Student: The target is a DUF2272 domain-containing protein from Pseudomonadota.

Target sequence: MRKLWAFRFLGIILLLTGCAVQKHGQTPAITVATNVTPSFVIPDVRERMLYLARQEWELFGRPEVKYNIEPPAVTYPSEATQSHETQPPFFSRILMYWRTATDLPIIGYEGEIRPWSGAFIVWLARSAGVPESDLPSTVLHWDYIQHVIAAGSENRFVSHDINTYAPKAGDIICAPRGEAFIQSIHNYNDLKRGAYHCDLVVAQRLGELDVIGGNVLDTVSLAHVKLDGAGKVLPTKNRPWLIAIEQRNLP

Starting minibinder sequence: MERLIKFIEKVMEKLTPEQRKEFIEILNELEPNGEDPDDIFLQVVSFIRKHKLNIDLFSFFNT

In silico complex, binder last:
């Protein structure tokens, strides 16, 4: 019985991991449970993006943005969990985002890290398995916004005027940024090349969204975005949300 | 700012005439809405990625 079982499970294990499925991941190297065959359901792309965003937020110490104070600031569960883009463990994460978005060995110049919020979103999508044909590799939010607008309604991502659509977990919301550029954009039909900021929607709560973005007050931060009674986005201070990128649950 | 200008000059050296025209059009499109050096830098990085330009950035940024 054990020998026959071992031969069958060894064959299955090799199949599951190619030539070396004695996973073990095992679990393998753990000693708490024996004879447990792990089951694994691969999350879909949308769920993988949500998981990755929460994982990065946790790694950065769970910063939360407070927009109801002046100036806006981040708060942490404790002082021991604080993060900043210039500190080695976090700087190392940011290099990975940049490398994914650009294929360039750029970290910064003149003693400063360059903006990385676009690279963060690209890293989430690429690490989740989103191909470049659905969301291109870039450091500019505009490049993937423009791509999604041009692609139309049959793709994984679909762009909406945020005033006509209620965002949900897995969607991306975007705003123009910079005082002069914001004043040049009157509505969704005025969208053009320029500076934008985008965040991933990670949760929908009563009256608000939770969003996670990169380079939000120099870290990976969670923010709360207020909703109206129909679930549509209300303005956030200095974030005139204008674009919602719907992520469809495609295989 | 001065290093950004030198970076742009190095990129311009590698462009075809068609790519140079495209690059200048992009920069001109940005000017009316203000010019943040970081926004210009990201446009240049995006342009390098789009056209797969072979530029020695290690030598430029690590000196």
């Amino acid at each position: 019985m054990r020998k026959l079982w071992a031969f069958r499970f060894l064959g299955i294990i090799l199949l599951l991991t190619g030539c070396a499925v004695q996973k073990h991941g095992q679990t393998p190297a753990i000693t708490v449970a024996t004879n447990v065959t792990p089951s694994f359901v691969i999350p879909d792309v949308r769920e993988r993006m949500l998981y990755l965003a929460r994982q990065e937020w946790e790694l950065f110490g769970r910063p939360e943005v407070k927009y109801n104070i002046e100036p806006p600031a981040v708060t942490y569960p404790s002082e021991a969990t604080q993060s900043h883009e210039t500190q080695p463990p976090f700087f190392s994460r940011i290099l990975m985002y940049w490398r994914t978005a650009t294929d360039l060995p750029i970290i910064g110049y003149e003693g400063e890290i360059r903006p990385w919020s676009g690279a963060f979103i690209v890293w989430l999508a690429r690490s989740a398995g989103v191909p470049e044909s659905d969301l291109p590799s870039t450091v500019l939010h505009w490049d993937y916004i423009q791509h999604v607008i041009a692609a139309g309604s049959e793709n994984r991502f679909v762009s909406h005027d945020i005033n006509t659509y209620a965002p949900k977990a897995g969607d991306i919301i975007c705003a123009p940024r910079g005082e002069a550029f914001i004043q040049s954009i009157h509505n969704y039909n005025d969208l053009k090349r320029g500076a934008y900021h985008c965040d991933l929607v990670v949760a929908q709560r009563l009256g608000e969204l939770d969003v996670i973005g990169g380079n939000v007050l120099d870290t990976v931060s969670l923010a709360h975005v207020k909703l109206d009674g129909a679930g549509k986005v209300l303005p956030t201070k200095n974030r005139p949300w204008l674009i919602a990128i719907e992520q469809r649950n495609l295989p | 700012m001065e290093r950004l200008i030198k970076f742009i000059e190095k990129v311009m050296e590698k462009l075809t005439p068609e790519q140079r025209k495209e690059f200048i059009e992009i920069l001109n499109e940005l000017e009316p809405n203000g010019e943040d050096p970081d926004d210009i830098f990201l446009q240049v990085v995006s342009f390098i990625r789009k056209h797969k330009l072979n530029i020695d950035l290690f030598s430029f940024f690590n000196t």

Tutor: Every structure and binding outcome here is a prediction, and nothing has been measured.

Student: With the starting design as the template, what does E29L+L30I+V45G do?

Tutor: Predicted binding is greatly reduced. In the template, binder Glu29 and Leu30 lie against target Arg193, with Glu29 forming a salt bridge. Val45, on binder helix 3, nestles against target Trp98, Thr102 and Val139. The mutant cannot be placed reliably, but losing the charge and putting flexible glycine in a helix could both hurt.

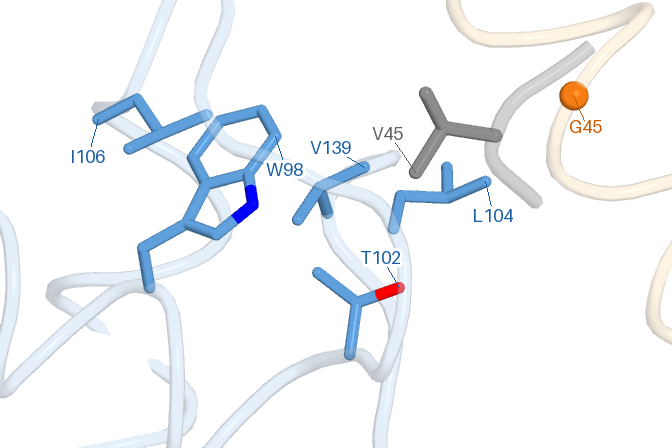
V45G is shown near target Trp98, Thr102 and Val139, with the old side chain gray, the new one orange and target residues blue. Each close-up shows one of several predicted models, with close polar atoms joined by dashes; the text goes by what most predictions agree on, which may be fewer bonds.

Student: What about L4F+L30P+L57F?

Tutor: It is predicted to bind far more weakly. Binder Phe4 only grazes target Tyr109 and Phe57 still meets target Leu104 and Ile106, much as the leucines do. Pro30, however, loses target Arg193, the binder shifts, and its Arg3 leaves target Tyr109 and Glu110. Proline may distort helix 2, since it lacks the backbone hydrogen that helices rely on.

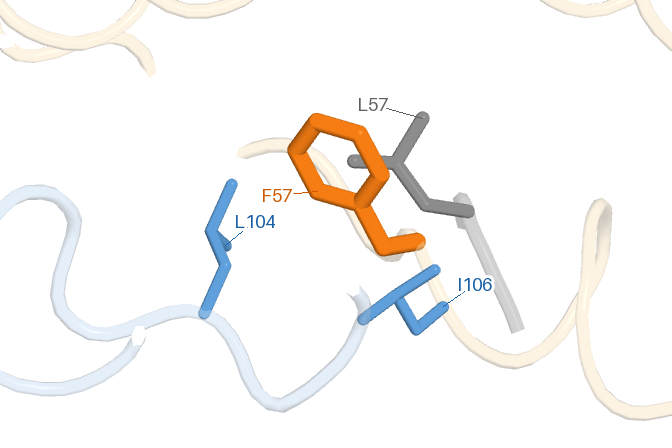
L57F is shown beside target Leu104 and Ile106.

Student: How does L30Y+I48M+R49S fare?

Tutor: The calculation disfavors it. Binder Met48 gains packing against target Leu104, but Tyr30 has no lasting contact, and Ser49 trades a salt bridge to target Glu132 for a hydrogen bond to Thr102. As the binder moves, its Val45 and Leu57 lose target Trp98 and Leu104, respectively. The losses seem to outweigh the gains.

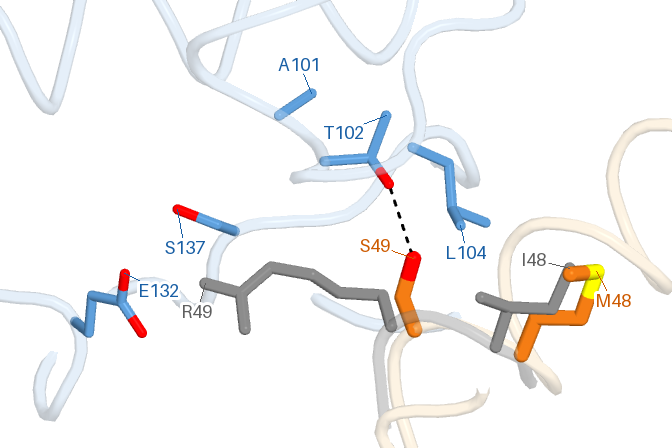
R49S and I48M appear with target Thr102, Leu104 and Glu132.

Student: And R3Y+D39A+L42V?

Tutor: This mutant is predicted to bind much worse, with no dependable placement. The template's Asp39 pairs with target Arg177, and its Leu42 sits among target Trp98, Pro115, Val139 and Leu140. Alanine cannot form that salt bridge, and valine may underfill the hydrophobic patch. Replacing binder Arg3 could also contribute.

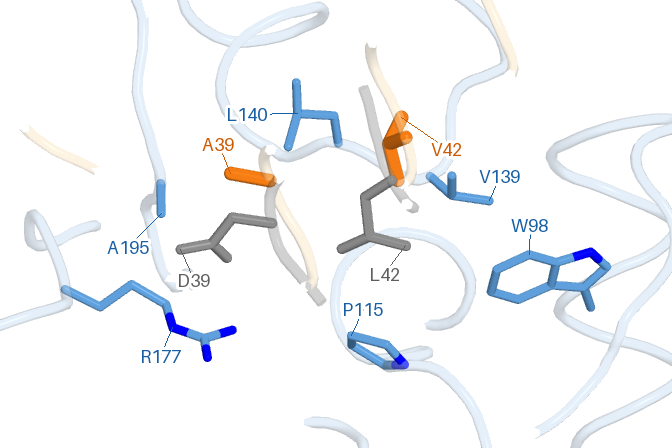
L42V and D39A appear with target Trp98, Pro115, Val139, Leu140 and Arg177.

Student: What happens with Q43F+R49L+L57I?

Tutor: Predicted binding is essentially unchanged. Binder Phe43 gives up glutamine's hydrogen bond to target Arg193 and only brushes Leu140. Binder Leu49 keeps target Thr102 but loses the Glu132 salt bridge, while Ile57 retains leucine's hydrophobic partners. Those polar links appear dispensable here, but the template stays as it is.

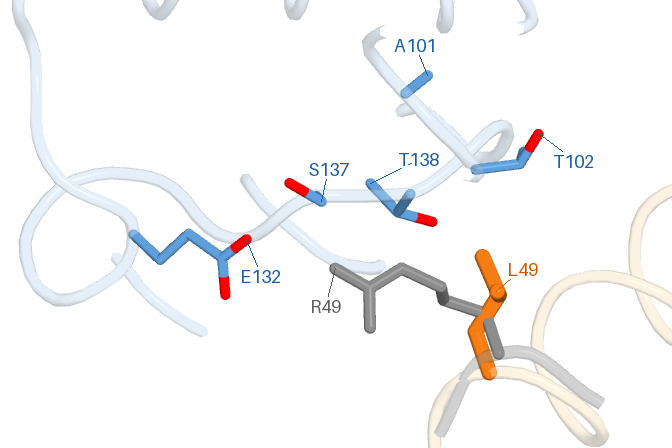
R49L is drawn with target Thr102, Glu132 and Ser137.

Student: What does L4E+F41I+F61V do?

Tutor: It is predicted to be neutral. Binder Phe41 touches target Trp98, Ile106, Tyr109 and Arg114, whereas the smaller Ile41 keeps only Arg114. Binder Val61 still reaches Tyr109. On helix 1, Glu4 and Arg3 gain salt bridges to target Arg114 and Glu110, respectively, which may offset the lost packing.

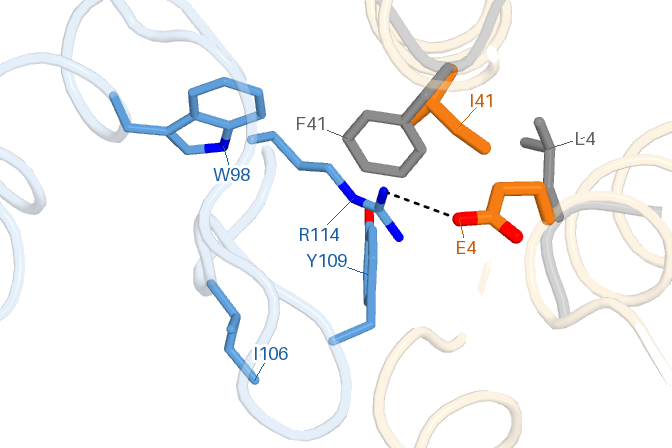
F41I and L4E are shown with target Trp98, Ile106, Tyr109 and Arg114.

Student: How about E29A+D38L+F61L?

Tutor: It is strongly disfavored by the calculation, and its position on the target is uncertain. In the template, Asp38 pairs with target Arg114 and rests on Pro115. Removing both this acid and binder Glu29 takes partners away from target arginines. That is a plausible cause, though binder position 61 also loses its ring beside target Tyr109.

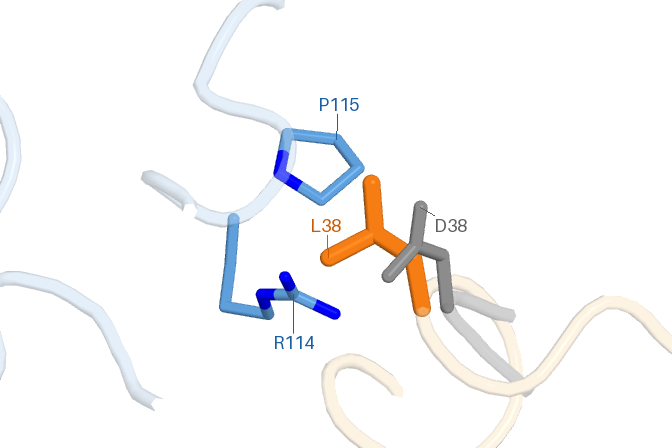
D38L is overlaid on the template's pose beside target Arg114 and Pro115.

Student: And F41K+L42H+Q43N?

Tutor: Predicted binding is sharply reduced, leaving no trustworthy arrangement to inspect. Binder Phe41 and Leu42 normally cover the nonpolar surface around target Trp98, where charged lysine and polar histidine would probably be costly to bury. The shorter Asn43 might also fall short of target Arg193.

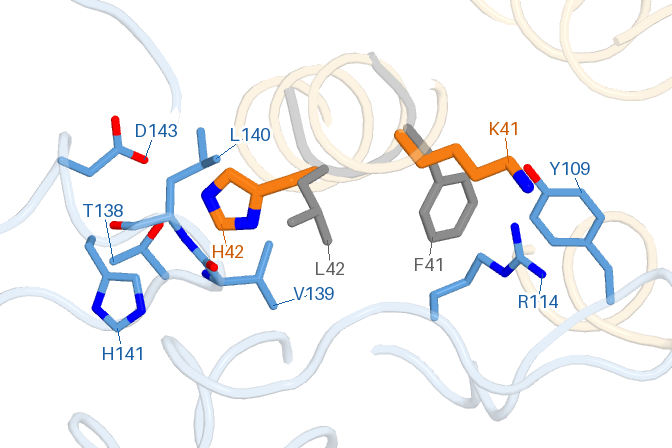
L42H and F41K are overlaid on the template's pose near target Tyr109, Arg114, Val139 and Leu140.

Student: What is the prediction for E29A+L42M+V45S?

Tutor: It is predicted to be strongly deleterious, and the new contacts cannot be trusted. Methionine is hydrophobic but shaped differently from leucine, while serine puts a hydroxyl where binder Val45 meets target Trp98 and Val139. Either could spoil the fit, and alanine also removes the charge that pairs with target Arg193.

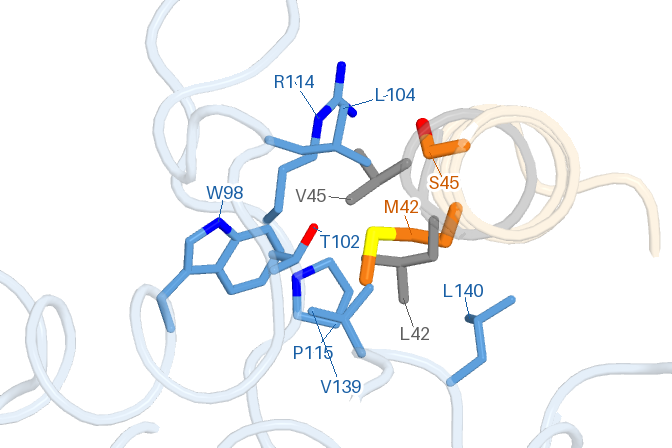
L42M and V45S appear among target Trp98, Thr102, Pro115, Val139 and Leu140.

Student: What about R3F+L42K+V45S?

Tutor: This mutant is predicted to bind much more weakly, again without a reliable placement. Binder Glu29 is intact this time, so suspicion falls on the polar replacements facing target Trp98 and Val139. Still, the change to binder Arg3, beside target Tyr109 and Glu110, cannot be separated from them.

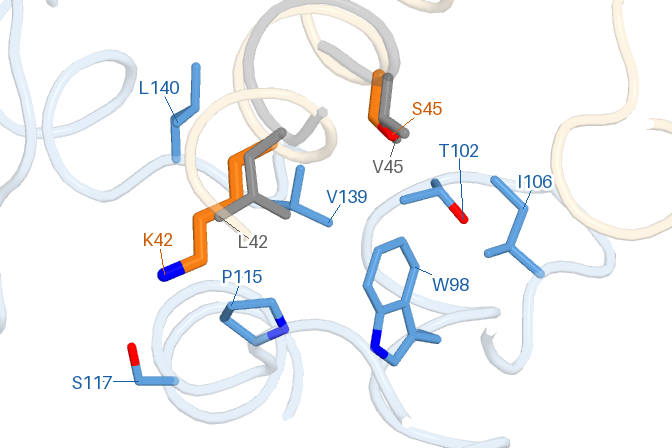
V45S and L42K are overlaid on the template's pose near target Trp98, Pro115 and Val139.

Student: How does I26V+L30P+L57R compare?

Tutor: Predicted binding is reduced. Binder Val26 hardly reaches target Arg193, Pro30 loses it, and Arg57 leaves target Leu104 and Ile106, a nonpolar pair ill suited to a charge. The shifted binder gains hydrogen bonds to target Tyr109, Thr138 and Val139, but these apparently do not replace the lost packing.

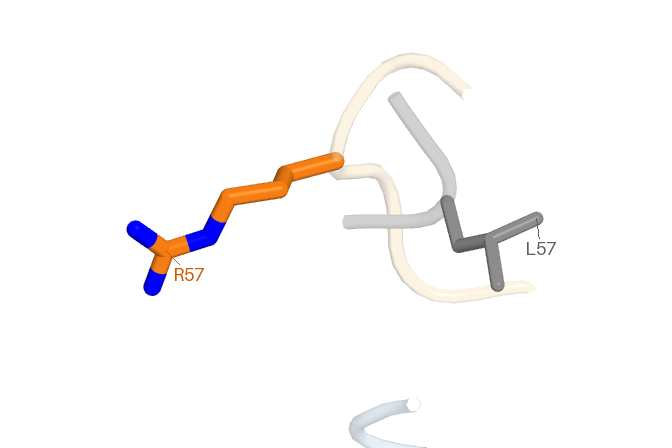
L57R is shown with the template overlaid on the new pose and no target residue near enough to draw.

Student: What does N33Y+F58N+F61W do?

Tutor: Predicted binding is improved, and this mutant becomes the template. On helix 2, Asn33 touches target Phe181 and hydrogen-bonds to Ser184. The larger Tyr33 spreads across target Ala180, Phe181, Ser184 and Lys192, hydrogen-bonding to the lysine. Binder Trp61 keeps target Tyr109, Asn58 skims target Pro105, and Gln43 loses its hydrogen bond to target Arg193 as the binder shifts. Tyrosine's broad ring may explain the gain, but no mutant isolates it.

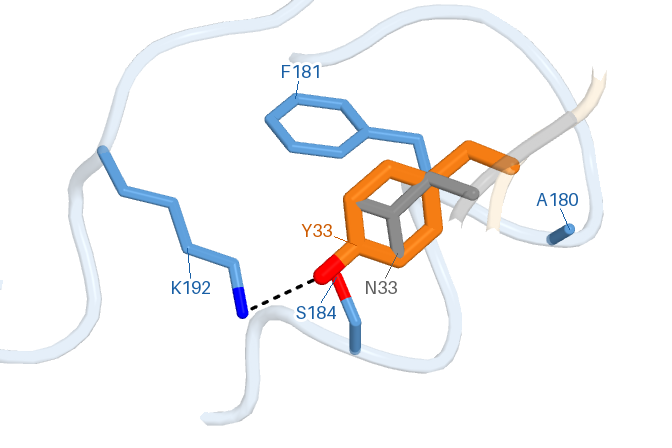
N33Y is shown with target Ala180, Phe181, Ser184 and Lys192.

Student: On that template, what about F23L+L30G+W61L?

Tutor: It is predicted to bind worse. Binder position 23 has no stable target contact either way, and Leu61 meets target Ile106 instead of Tyr109. Binder Gly30 and Glu29 no longer pack against target Arg193, and Tyr33 slides from target Ala180 and Phe181 toward Gly194 and Ala195. Glycine may loosen the seating of helix 2.

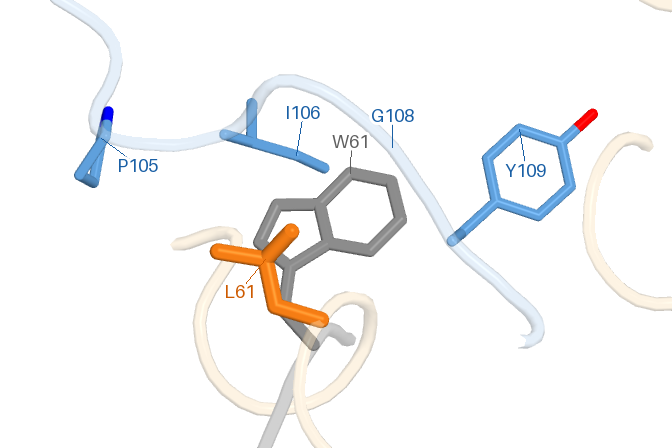
W61L is drawn near target Pro105, Ile106 and Tyr109.

Student: And I26A+L30W+Y33V?

Tutor: The calculation strongly disfavors it. Binder Trp30 reaches target Leu140, Arg193, Gly194 and Ala195, and Ala26 makes a backbone hydrogen bond to Arg193. Yet the binder moves: Val33 has no lasting partner, Glu29 loses its salt bridge, and Phe41 leaves target Trp98. A bulky residue may win local contacts at the expense of the wider fit.

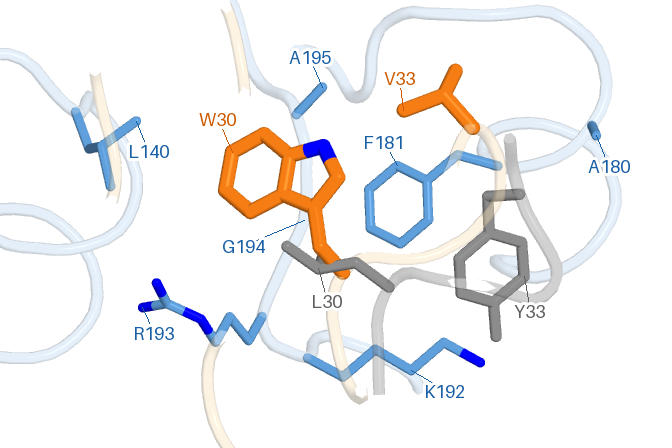
Y33V and L30W appear with target Leu140, Phe181, Lys192 and Arg193.

Student: What happens with E35L+Q43F+R49Q?

Tutor: It is predicted to bind more tightly and becomes the template. Binder Phe43 extends beyond target Leu140 to Arg193 and Gly194. Binder Gln49 gives up the salt bridge to target Glu132 but hydrogen-bonds to Thr102 and the backbones of Ala101 and Ser137. Leu35, in a binder loop, just grazes target Ala195. Against that, binder Tyr33 loses some contacts and Asp38 approaches the like-charged target Glu112.

Q43F also occurs in an earlier neutral mutant, where its ring makes little contact, so any benefit probably depends on the accompanying residues.

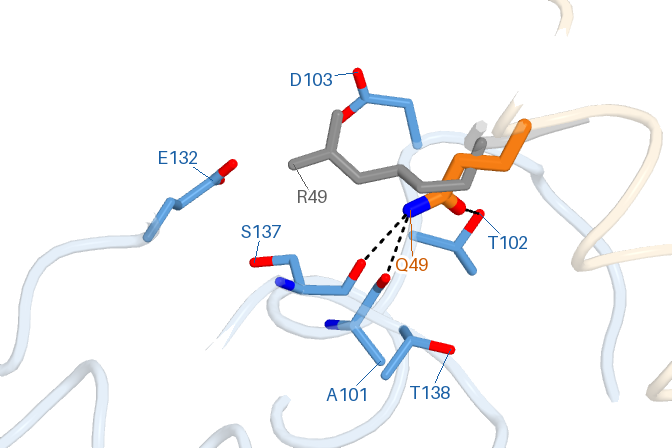
R49Q is shown with target Ala101, Thr102, Glu132 and Ser137.

Student: How does N54M+D56S+L57V fare?

Tutor: Predicted binding is about the same, so the template is kept. Binder loop positions 54 and 56 have no persistent target contact before or after. Val57 holds target Ile106 and exchanges Leu104 for Pro105, suggesting that a smaller hydrophobic residue suffices. Binder Asp38 moves away from target Glu112, with no evident net benefit.

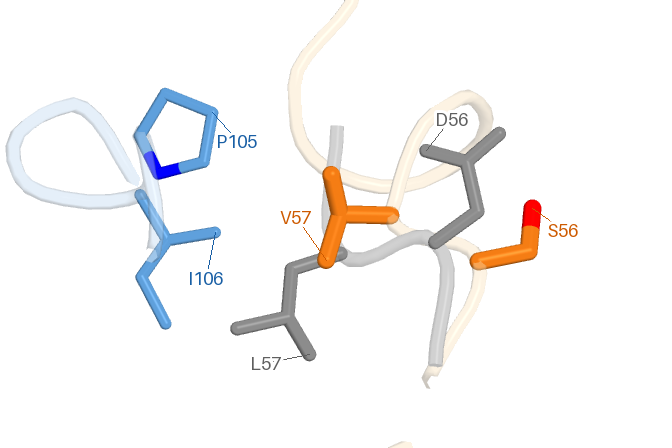
L57V and D56S are shown near target Pro105 and Ile106, with the template overlaid on the new pose.

Student: Which design is best overall?

Tutor: It is the one carrying N33Y+E35L+Q43F+R49Q+F58N+F61W. It is predicted to bind far better than the starting design, with a confidently modelled interface.

Its sequence is: MERLIKFIEKVMEKLTPEQRKEFIEILNELEPYGLDPDDIFLFVVSFIQKHKLNIDLNSFWNT

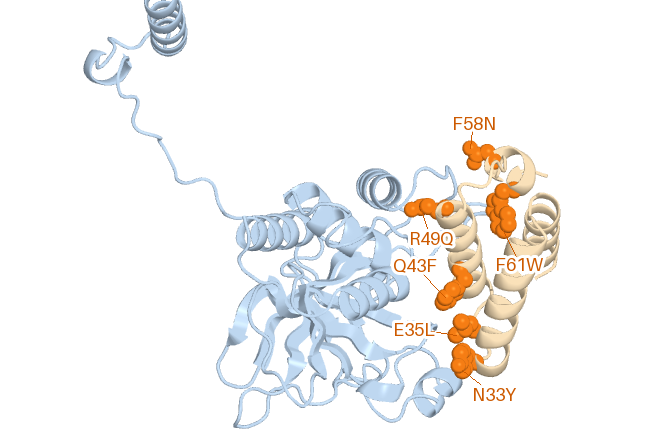
The whole final complex shows the target in pale blue, the binder in pale orange and side chains that differ from the start as orange spheres.

Student: What does this target want from a binder?

Tutor: The mutations come in groups, so each preference is an inference. The predictions favor a hydrophobic center on binder helix 3, with Leu42 against target Trp98, Pro115, Val139 and Leu140, and Val45 against target Leu104, Ile106 and Val139. Around it they favor acids, with binder Glu29, Asp38 and Asp39 facing target Arg193, Arg114 and Arg177, respectively. Binder Ile26 and Leu30 also support Arg193, and every mutant replacing Leu30 is predicted to bind worse.

The favored binder adds aromatic rings: Tyr33 by target Phe181 and Lys192, Phe43 by target Leu140 and Arg193, and Trp61 by target Tyr109 and Arg114. Its neutral polar Ser46 and Gln49 hydrogen-bond to target Asp143 and the Thr102 region. Binder position 57 appears to accept leucine, isoleucine or valine.

The predictions argue against replacing binder Leu42, putting glycine or serine at 45, putting proline, glycine or a large ring at 30, placing a positive charge at 41 or 57, or removing the acids that face the target's arginines.